# Designing a minibinder for a RelE/ParE family toxin

The surface covered by the binder runs along a strand near the target's N-terminus and onto the helices beside it. The target is a type II toxin-antitoxin system toxin of the RelE/ParE family, from Actinomycetes.

Target sequence: MALFTIEVEPEVRDWLRTLPPREFGVVDVHVGNLAEQSHLLRMPLARPLREGVQELRFTLPPRQVRITYYFAGDTRIVLLTTFCKTRQNERDQVNRAIEVKRICEQSHQPAAHDFSRKG

The starting binder, of 69 residues: QPLPDDEEISMTFDFRDDDGRSATVNVVETGGRLILRVRARDRSSAISVFPKFGPIALRLMDALKEAAQ

Predicted complex (target, then binder):
Amino acid sequence: MALFTIEVEPEVRDWLRTLPPREFGVVDVHVGNLAEQSHLLRMPLARPLREGVQELRFTLPPRQVRITYYFAGDTRIVLLTTFCKTRQNERDQVNRAIEVKRICEQSHQPAAHDFSRKG
Amino acid sequence: QPLPDDEEISMTFDFRDDDGRSATVNVVETGGRLILRVRARDRSSAISVFPKFGPIALRLMDALKEAAQ
């Protein structure tokens, strides 16, 4: 049996929803390649950033797309944020992705057991 | 009647590629996150279905969410 998991944070999910099917297909190929190659994916397709956050890199012409992600264990990949590369936006985007990862890790760790569900 | 807090929407898809390899994909949306779990006999089978899964499954998930609202 083989298992892998892609988890998609709301920002990336909402962004995927905006894409026409052809562009979604391109994203799907790149995310699939990430799932296949895992930690072996390198520049120019993937770039390590800071604090375990990495970025997946590709073009949806004319946009240079980035999807930030991290490995949550051996079989889980979490897509955190997405943005289009501009000349001056990388530092803020890296900081934002790190913050989303911190929030995501808190939700997926033992503290995630304290769900108060009232029906 | 509907209580959307903690609502979980789950769908399961079975895929088969042109070479006869198959996988099961479970798509879950919960707490605002989308979770895709792929299961197959081996990693090659799990990866082979991924490009066919994405656009169709997410569009179906969105359609079901719109219908529920």
């Amino acid at each position: 049996m083989a298992l892998f998991t892609i988890e998609v944070e709301p920002e990336v999910r909402d962004w995927l929803r905006t894409l026409p099917p052809r562009e979604f297909g391109v994203v799907d190929v790149h995310v699939g390649n990430l799932a296949e190659q895992s930690h072996l994916l390198r520049m120019p397709l993937a770039r390590p950033l800071r604090e375990g956050v990495q970025e997946l890199r590709f073009t949806l012409p004319p946009r240079q797309v980035r999807i930030t992600y991290y490995f949550a264990g051996d079989t889980r990949i979490v897509l955190l944020t997405t943005f289009c590369k501009t000349r001056q936006n990388e530092r803020d985007q890296v900081n934002r992705a790190i913050e989303v990862k911190r929030i995501c890790e808190q939700s997926h760790q033992p503290a995630a057991h304290d769900f108060s569900r009232k029906g | 009647q509907p209580l959307p807090d903690d609502e979980e929407i789950s769908m399961t898809f079975d895929f088969r590629d042109d070479d006869g390899r198959s996988a099961t994909v479970n798509v879950v949306e919960t707490g605002g996150r989308l979770i895709l779990r792929v299961r197959a006999r081996d990693r090659s089978s799990a990866i082979s279905v991924f490009p066919k899964f994405g656009p169709i499954a997410l569009r179906l998930m969105d359609a079901l969410k719109e219908a529920a609202q």

The binder's third strand pairs with the target's strand, backbone to backbone, while its helix lies across the neighbouring surface. All structures and outcomes here are model predictions, and none has been tested by experiment. Each mutant carries substitutions in the incumbent, the best binder so far, and is compared with it.

1. Binder Glu29 forms a salt bridge with target Arg13, Pro51 grazes target Asp28, and Leu3 has no steady contact. Is binding better after L3Q/E29Y/P51K, or not? It is predicted to be worse, so the starting design stays. The mutant has no reliable pose from which to read contacts. Tyrosine cannot supply the negative charge that paired with the arginine, a plausible cause, though the other substitutions may contribute.

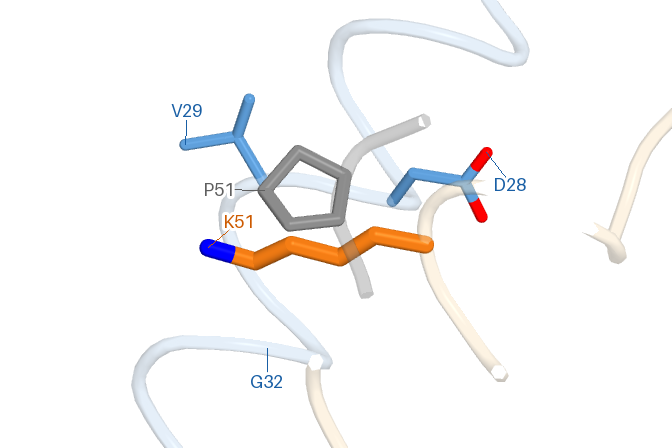
P51K near target Asp28, Val29 and Gly32, with the old side chain gray, the new one orange and target residues blue. These views use one predicted model apiece and draw its polar contacts as dashes; the discussion ignores those that don't recur across predictions.

2. In the binder's helix, Ile47 packs against target Phe4, Ala35 and Glu36, and Pro55 against target Phe24. What does I47R/P55R do to binding? It enhances predicted binding, and the mutant becomes the incumbent. Arg47 lies along target Gly32, Asn33 and Glu36, forming a salt bridge with the glutamate, while Arg55 rests on target Pro21 and Phe24. Arginine offers a long stem for packing and a charged tip, which probably suits this partly acidic surface, but the credit cannot be divided.

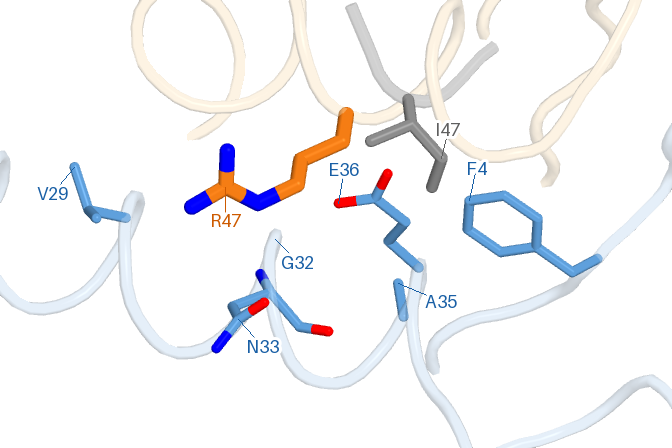
I47R with target Phe4, Gly32, Asn33, Ala35 and Glu36.

3. Binder Arg43 touches target Glu36 and hydrogen-bonds to the backbone of target Ala35. Leu36 pairs with the backbone of target Ile6, Leu58 packs on target Leu16 and Phe24, and Asp19 has no steady contact. Would swapping the incumbent for D19R/L36I/R43L/L58I improve our hit? Yes, an improvement is predicted, and all four are kept. Leu43 settles on target Phe4 and Thr75, while binder Arg47 gains Phe4 and the backbone of target Ala35 and Glu36. Ile36 keeps the pairing, Ile58 retains only Phe24, and Arg19 stays uninvolved. Nonpolar packing around Phe4 may be the benefit, although binder Val38 and Ala46 lose their packing there.

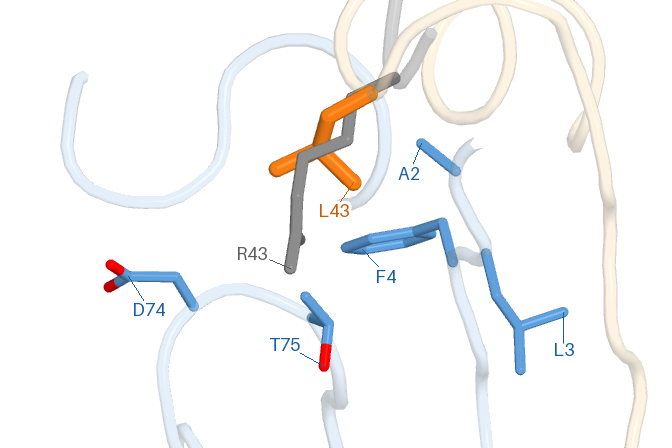
R43L with target Phe4, Asp74 and Thr75, the old binder laid onto the new pose.

4. Binder Asp62 forms a salt bridge with target Arg17, Asp42 brushes target Ala2, and Leu64 has no steady contact. Does D42S/D62E/L64A raise, lower or preserve binding? It lowers predicted binding, and the incumbent stands. Ser42 still brushes Ala2 and Ala64 stays off the target, but Glu62 makes no steady contact, and binder Arg47 loses its hydrogen bond to target Ala35. The missing bridge may matter, or the small alanine may support the binder's helix less well.

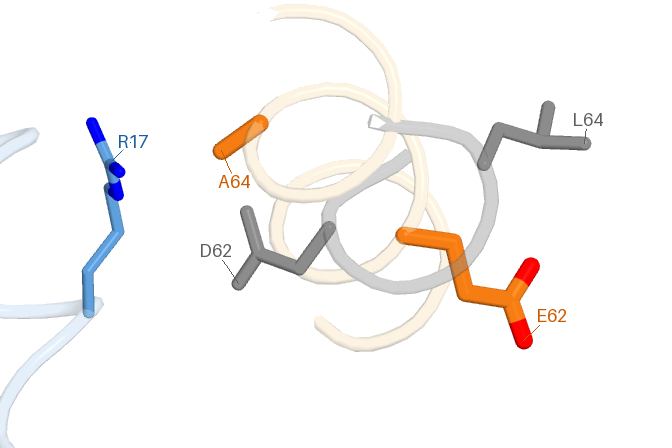
D62E and L64A, with target Arg17.

5. Binder Asp42 again just reaches target Ala2, while Lys52 and Met61 have no steady target contact. Is D42S/K52R/M61F worth making? Probably, yes: a gain in binding is predicted, and this mutant takes over. The new residues touch the target no more than the old ones, and binder Glu29 loses some packing on target Arg13, so the contacts do not explain the gain. D42S, shared with the previous mutant, is evidently tolerable in this company.

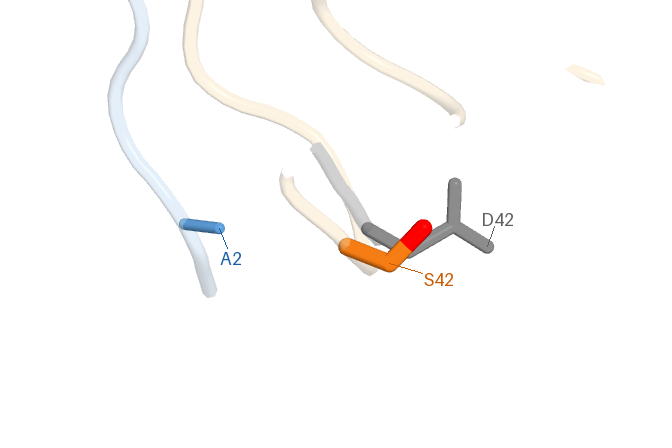
D42S beside target Ala2.

6. Binder Ile36 pairs with the backbone of target Ile6, Ser42 skims target Ala2, and Arg55 now packs on target Asp28. Does I36N/S42V/R55K leave binding better, or not? Predicted binding is far worse, with no dependable pose, and the mutant is dropped. Asparagine is polar and favors strands less than leucine or isoleucine, so it may undermine the pairing strand. The other substitutions cannot be cleared.

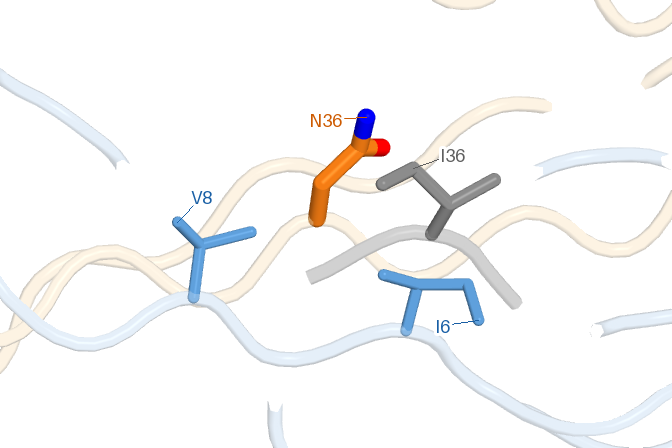
I36N with target Ile6 and Val8.

7. Binder Arg37 packs on target Leu3, and Arg41, in the loop after the strand, lightly touches target Met1 and Ala2. How does R37S/R41P affect binding? It strengthens predicted binding, giving a new incumbent. Ser37 keeps the Leu3 contact and adds a hydrogen bond to target Thr5, while Pro41 touches as lightly as the arginine did. A short hydroxyl side chain seems well matched to the threonine across the strand pair, and proline may also stiffen the loop.

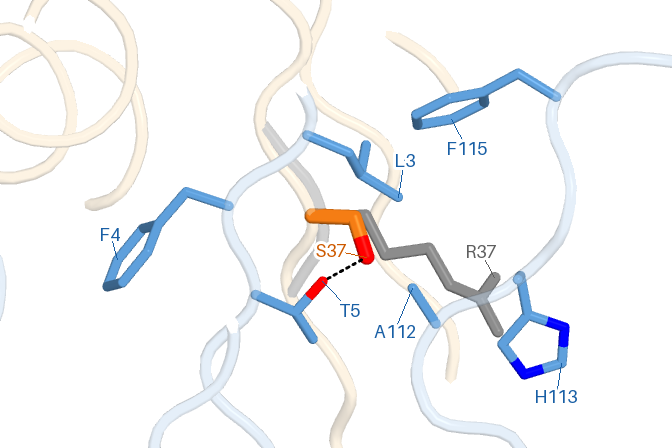
R37S with target Leu3, Phe4 and Thr5.

8. Binder Glu29 now forms salt bridges with target Arg13 and Arg17, and Ile35 packs on target Glu7. Would E29D/I35M be a step up from the incumbent? No, a large setback is predicted, and it is discarded. Asp29 reaches only Arg13, Met35 shifts to target Thr5, and binder Leu34 loses its packing on target Val8. Aspartate may be too short to span the arginines, and flexible methionine may brace the strand less well than branched isoleucine.

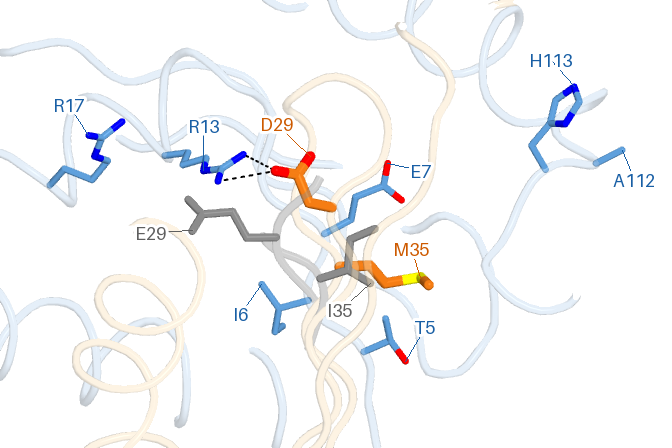
I35M and E29D with target Thr5, Glu7, Arg13 and Arg17.

9. Binder Ala40 pairs with the backbone of target Ala2, Ala46 grazes target Phe4, and Pro51 sits on target Gly32. Does A40E/A46G/P51S raise binding, lower it or preserve it? It lowers it sharply in the prediction, so the incumbent remains. No trustworthy pose emerges, leaving the cause uncertain. Glycine tends to loosen a helix, and the other substitutions put polar groups where compact nonpolar residues met the target.

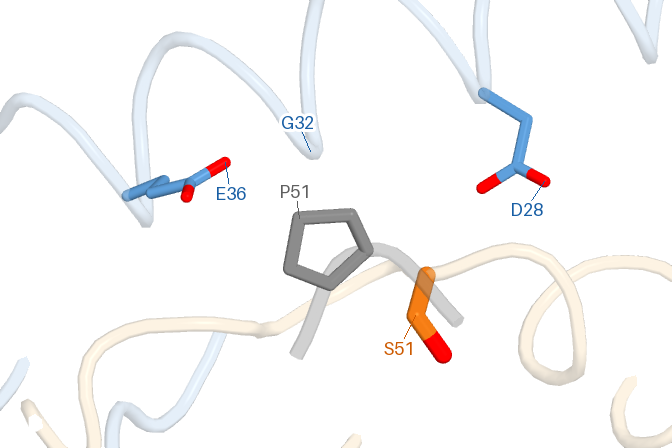
P51S with target Asp28, Gly32 and Glu36.

10. Binder Ser37 touches target Leu3 and hydrogen-bonds to target Thr5. Arg47 packs on target Phe4 and hydrogen-bonds to target Ser38 and the backbone of target Asp74. Is S37R/R47A worth a try? Probably not; binding is predicted to fall steeply, and neither is kept. Arg37 packs on Thr5 without the hydrogen bond, Ala47 touches only target Glu36, and binder Arg33 loses its salt bridge to target Glu7. Alanine lacks both the reach and the polar tip of arginine, which probably compounds the effect of undoing Ser37.

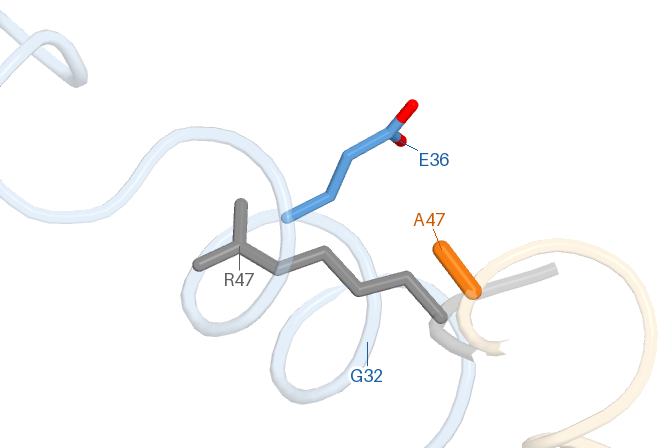
R47A with target Gly32 and Glu36, the old binder laid onto the new pose.

11. Binder Ile35 rests on target Glu7, and Arg55 on target Asp28. Is binding any better with I35K/R55Y? No, it is predicted to be much worse, and the incumbent holds. Lys35 packs on target Thr5 and Glu7 without forming a salt bridge. Tyr55 packs on target Pro21 and Phe24 and makes a hydrogen bond with Asp28 involving backbone. These added contacts do not account for the drop, which may reflect losing a branched strand residue or the positive charge near Asp28.

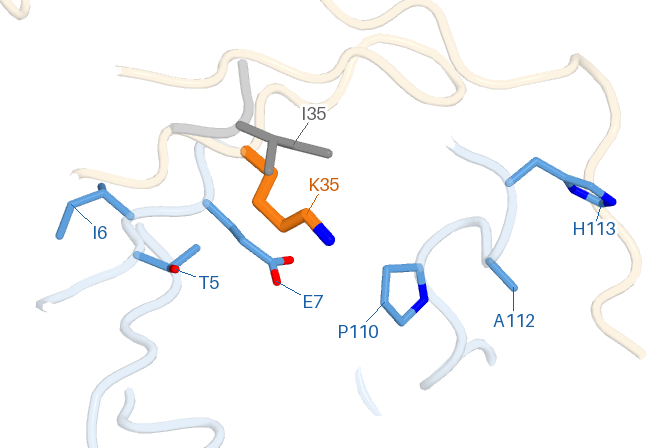
I35K with target Thr5, Ile6 and Glu7.

12. Binder Leu34 pairs with the backbone of target Val8 and packs on Val8 and target Arg13, while Arg39 lies against target Met1 and Leu3. What does L34V/R39H do to binding? It severely impairs predicted binding and is set aside. Val34 keeps the same partners, but His39 touches target Ala2 instead and the pose shifts. Binder Ala40 loses its backbone pairing with Ala2, and Leu43 comes off target Phe4. The shorter side chains may hold the paired strands in alignment less well.

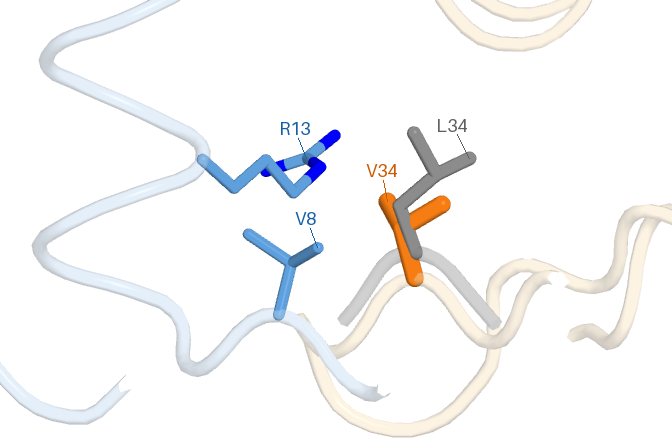
L34V with target Val8 and Arg13.

13. Binder Phe50 packs on target Phe4, Ile6 and Ala35, Leu34 meets target Val8 and Arg13, and Thr30 has no steady contact. Would trading the incumbent for T30D/L34F/F50H improve our hit? No, the prediction is a major setback, so there is no trade. Asp30 stays off the target and Phe34 keeps leucine's partners, but His50 loses Ala35, and binder Arg33 loses its bridge to target Glu7. Polar histidine probably suits this nonpolar patch poorly, and phenylalanine may be the wrong shape at position 34.

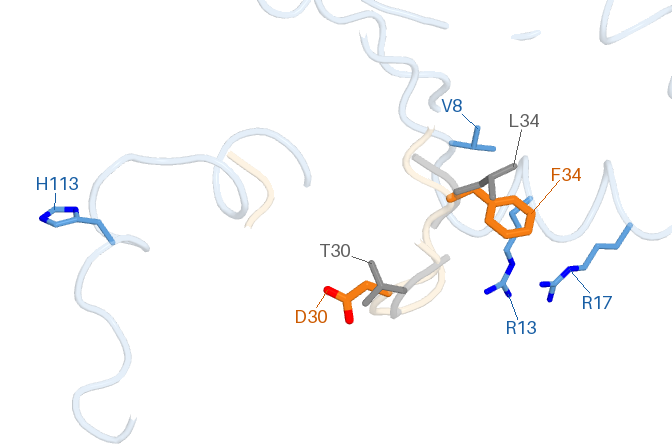
L34F and T30D with target Val8, Arg13 and Arg17.

14. Binder Asp62 now forms its salt bridge with target Arg13, Ile58 only brushes target Phe24, and Leu60 has no steady contact. Does I58L/L60R/D62E raise, lower or preserve binding? It raises predicted binding, and the mutant becomes the incumbent. Glu62 bridges to target Arg17, Leu58 still brushes Phe24, and Arg60 stays off the target. Leucine and glutamate favor helices more than the residues they replace, which may help. Since D62E also appeared in the weaker mutant 4, its value may depend on its surroundings.

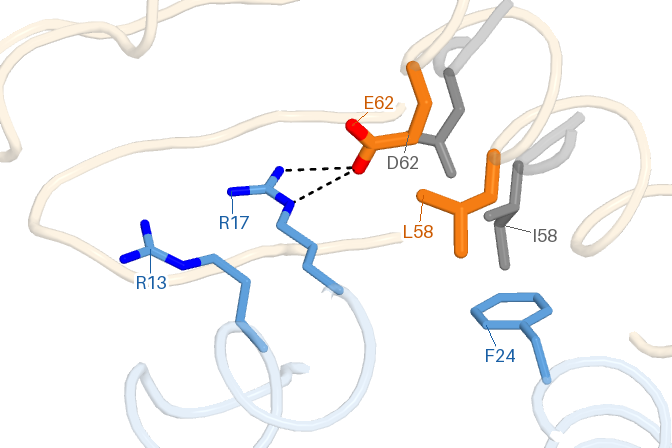
D62E and I58L with target Arg13, Arg17 and Phe24.

15. Binder Glu29 bridges target Arg13 and Arg17, Gly32 makes a backbone hydrogen bond with Arg13, and Leu43 packs on target Phe4, Asp74 and Thr75. Is E29L/G32Q/L43F worth it? Probably not; a large loss of binding is expected, and the incumbent stays. Leu29 scarcely reaches Arg13, Gln32 keeps the hydrogen bond and adds target Pro10, and Phe43 exchanges Asp74 for target Leu3. The lost salt bridges are the likeliest cause, consistent with the earlier tyrosine and aspartate at position 29.

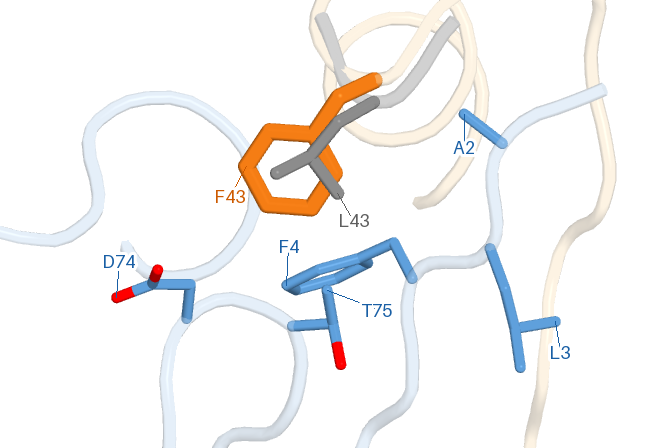
L43F with target Leu3, Phe4, Asp74 and Thr75.

16. Binder Leu34 pairs with target Val8 and packs on it and target Arg13, while Arg47 packs on target Phe4. Is binding better after L34A/R47G, or not? It is predicted to be far worse, and the mutant is not kept. The complex has no convincing pose. Both substitutions strip away side chains that met the target, and glycine may also weaken the helix.

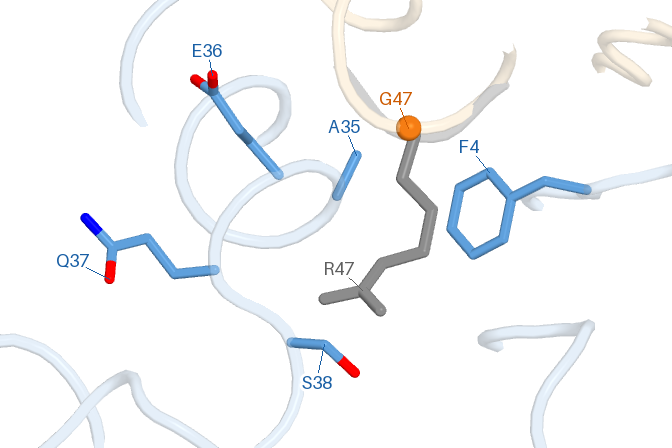
R47G with target Phe4, Ala35, Glu36 and Ser38, the mutant laid onto the earlier design's pose.

17. Binder Val38 pairs with the backbone of target Phe4, Arg47 packs on that same residue, and Pro41 skims target Met1 and Ala2. What happens to binding with V38L/P41R/R47A? It is greatly impaired in the prediction, leaving the incumbent in place. Leu38 keeps the pairing and Arg41 the light touch, but Ala47 meets target Glu36 instead of Phe4. Binder Ser37 loses target Leu3, and Arg39 loses Met1. Every mutant that shrinks Arg47 fares badly, suggesting that its reach matters, though it is never changed alone.

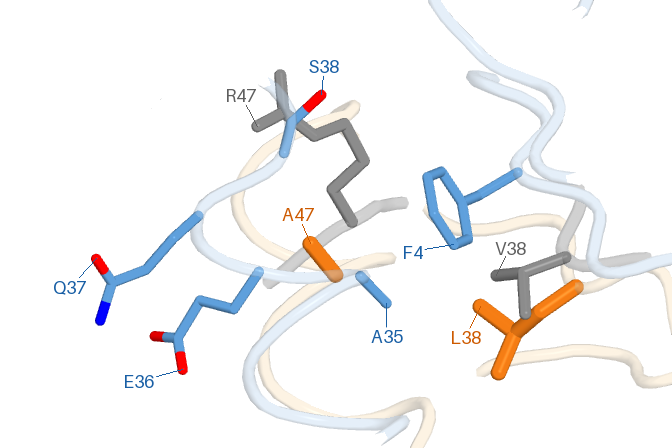
R47A and V38L with target Phe4, Ala35 and Glu36.

The best design overall is mutant 14, which has a confidently modelled interface and is predicted to bind far better than the start. It carries D19R/L36I/R37S/R41P/D42S/R43L/I47R/K52R/P55R/L60R/M61F/D62E, with position 58 back at leucine.

Final sequence: QPLPDDEEISMTFDFRDDRGRSATVNVVETGGRLIISVRAPSLSSARSVFPRFGRIALRRFEALKEAAQ

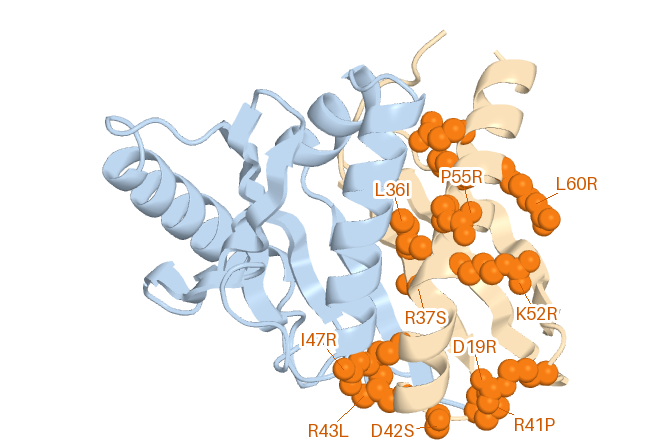
The final complex, with the target pale blue, the binder pale orange and side chains that differ from the start as orange spheres.

What does this target want from a binder? Because substitutions always came in groups, each preference is an inference. The predictions favor an intact strand in which binder positions 34, 36, 38 and 40 pair with the backbone of target Val8, Ile6, Phe4 and Ala2. They favor leucine at 34, branched nonpolar residues at 35, 36 and 38, serine at 37 for target Thr5, and arginine at 39 against target Met1 and Leu3. Around target Phe4, they favor leucine at binder position 43, long arginine at 47 and phenylalanine at 50.

The favored charges complement the target: binder Glu29 for target Arg13 and Arg17, an acid at 62 for the same basic patch, binder Arg33 for target Glu7 and Glu9, and binder Arg55 for target Asp28. The predictions argue against shortening or neutralizing Glu29, shrinking Arg47, resizing Leu34, putting polar residues at 36 or 50, and placing glycine in the helix where it meets the target.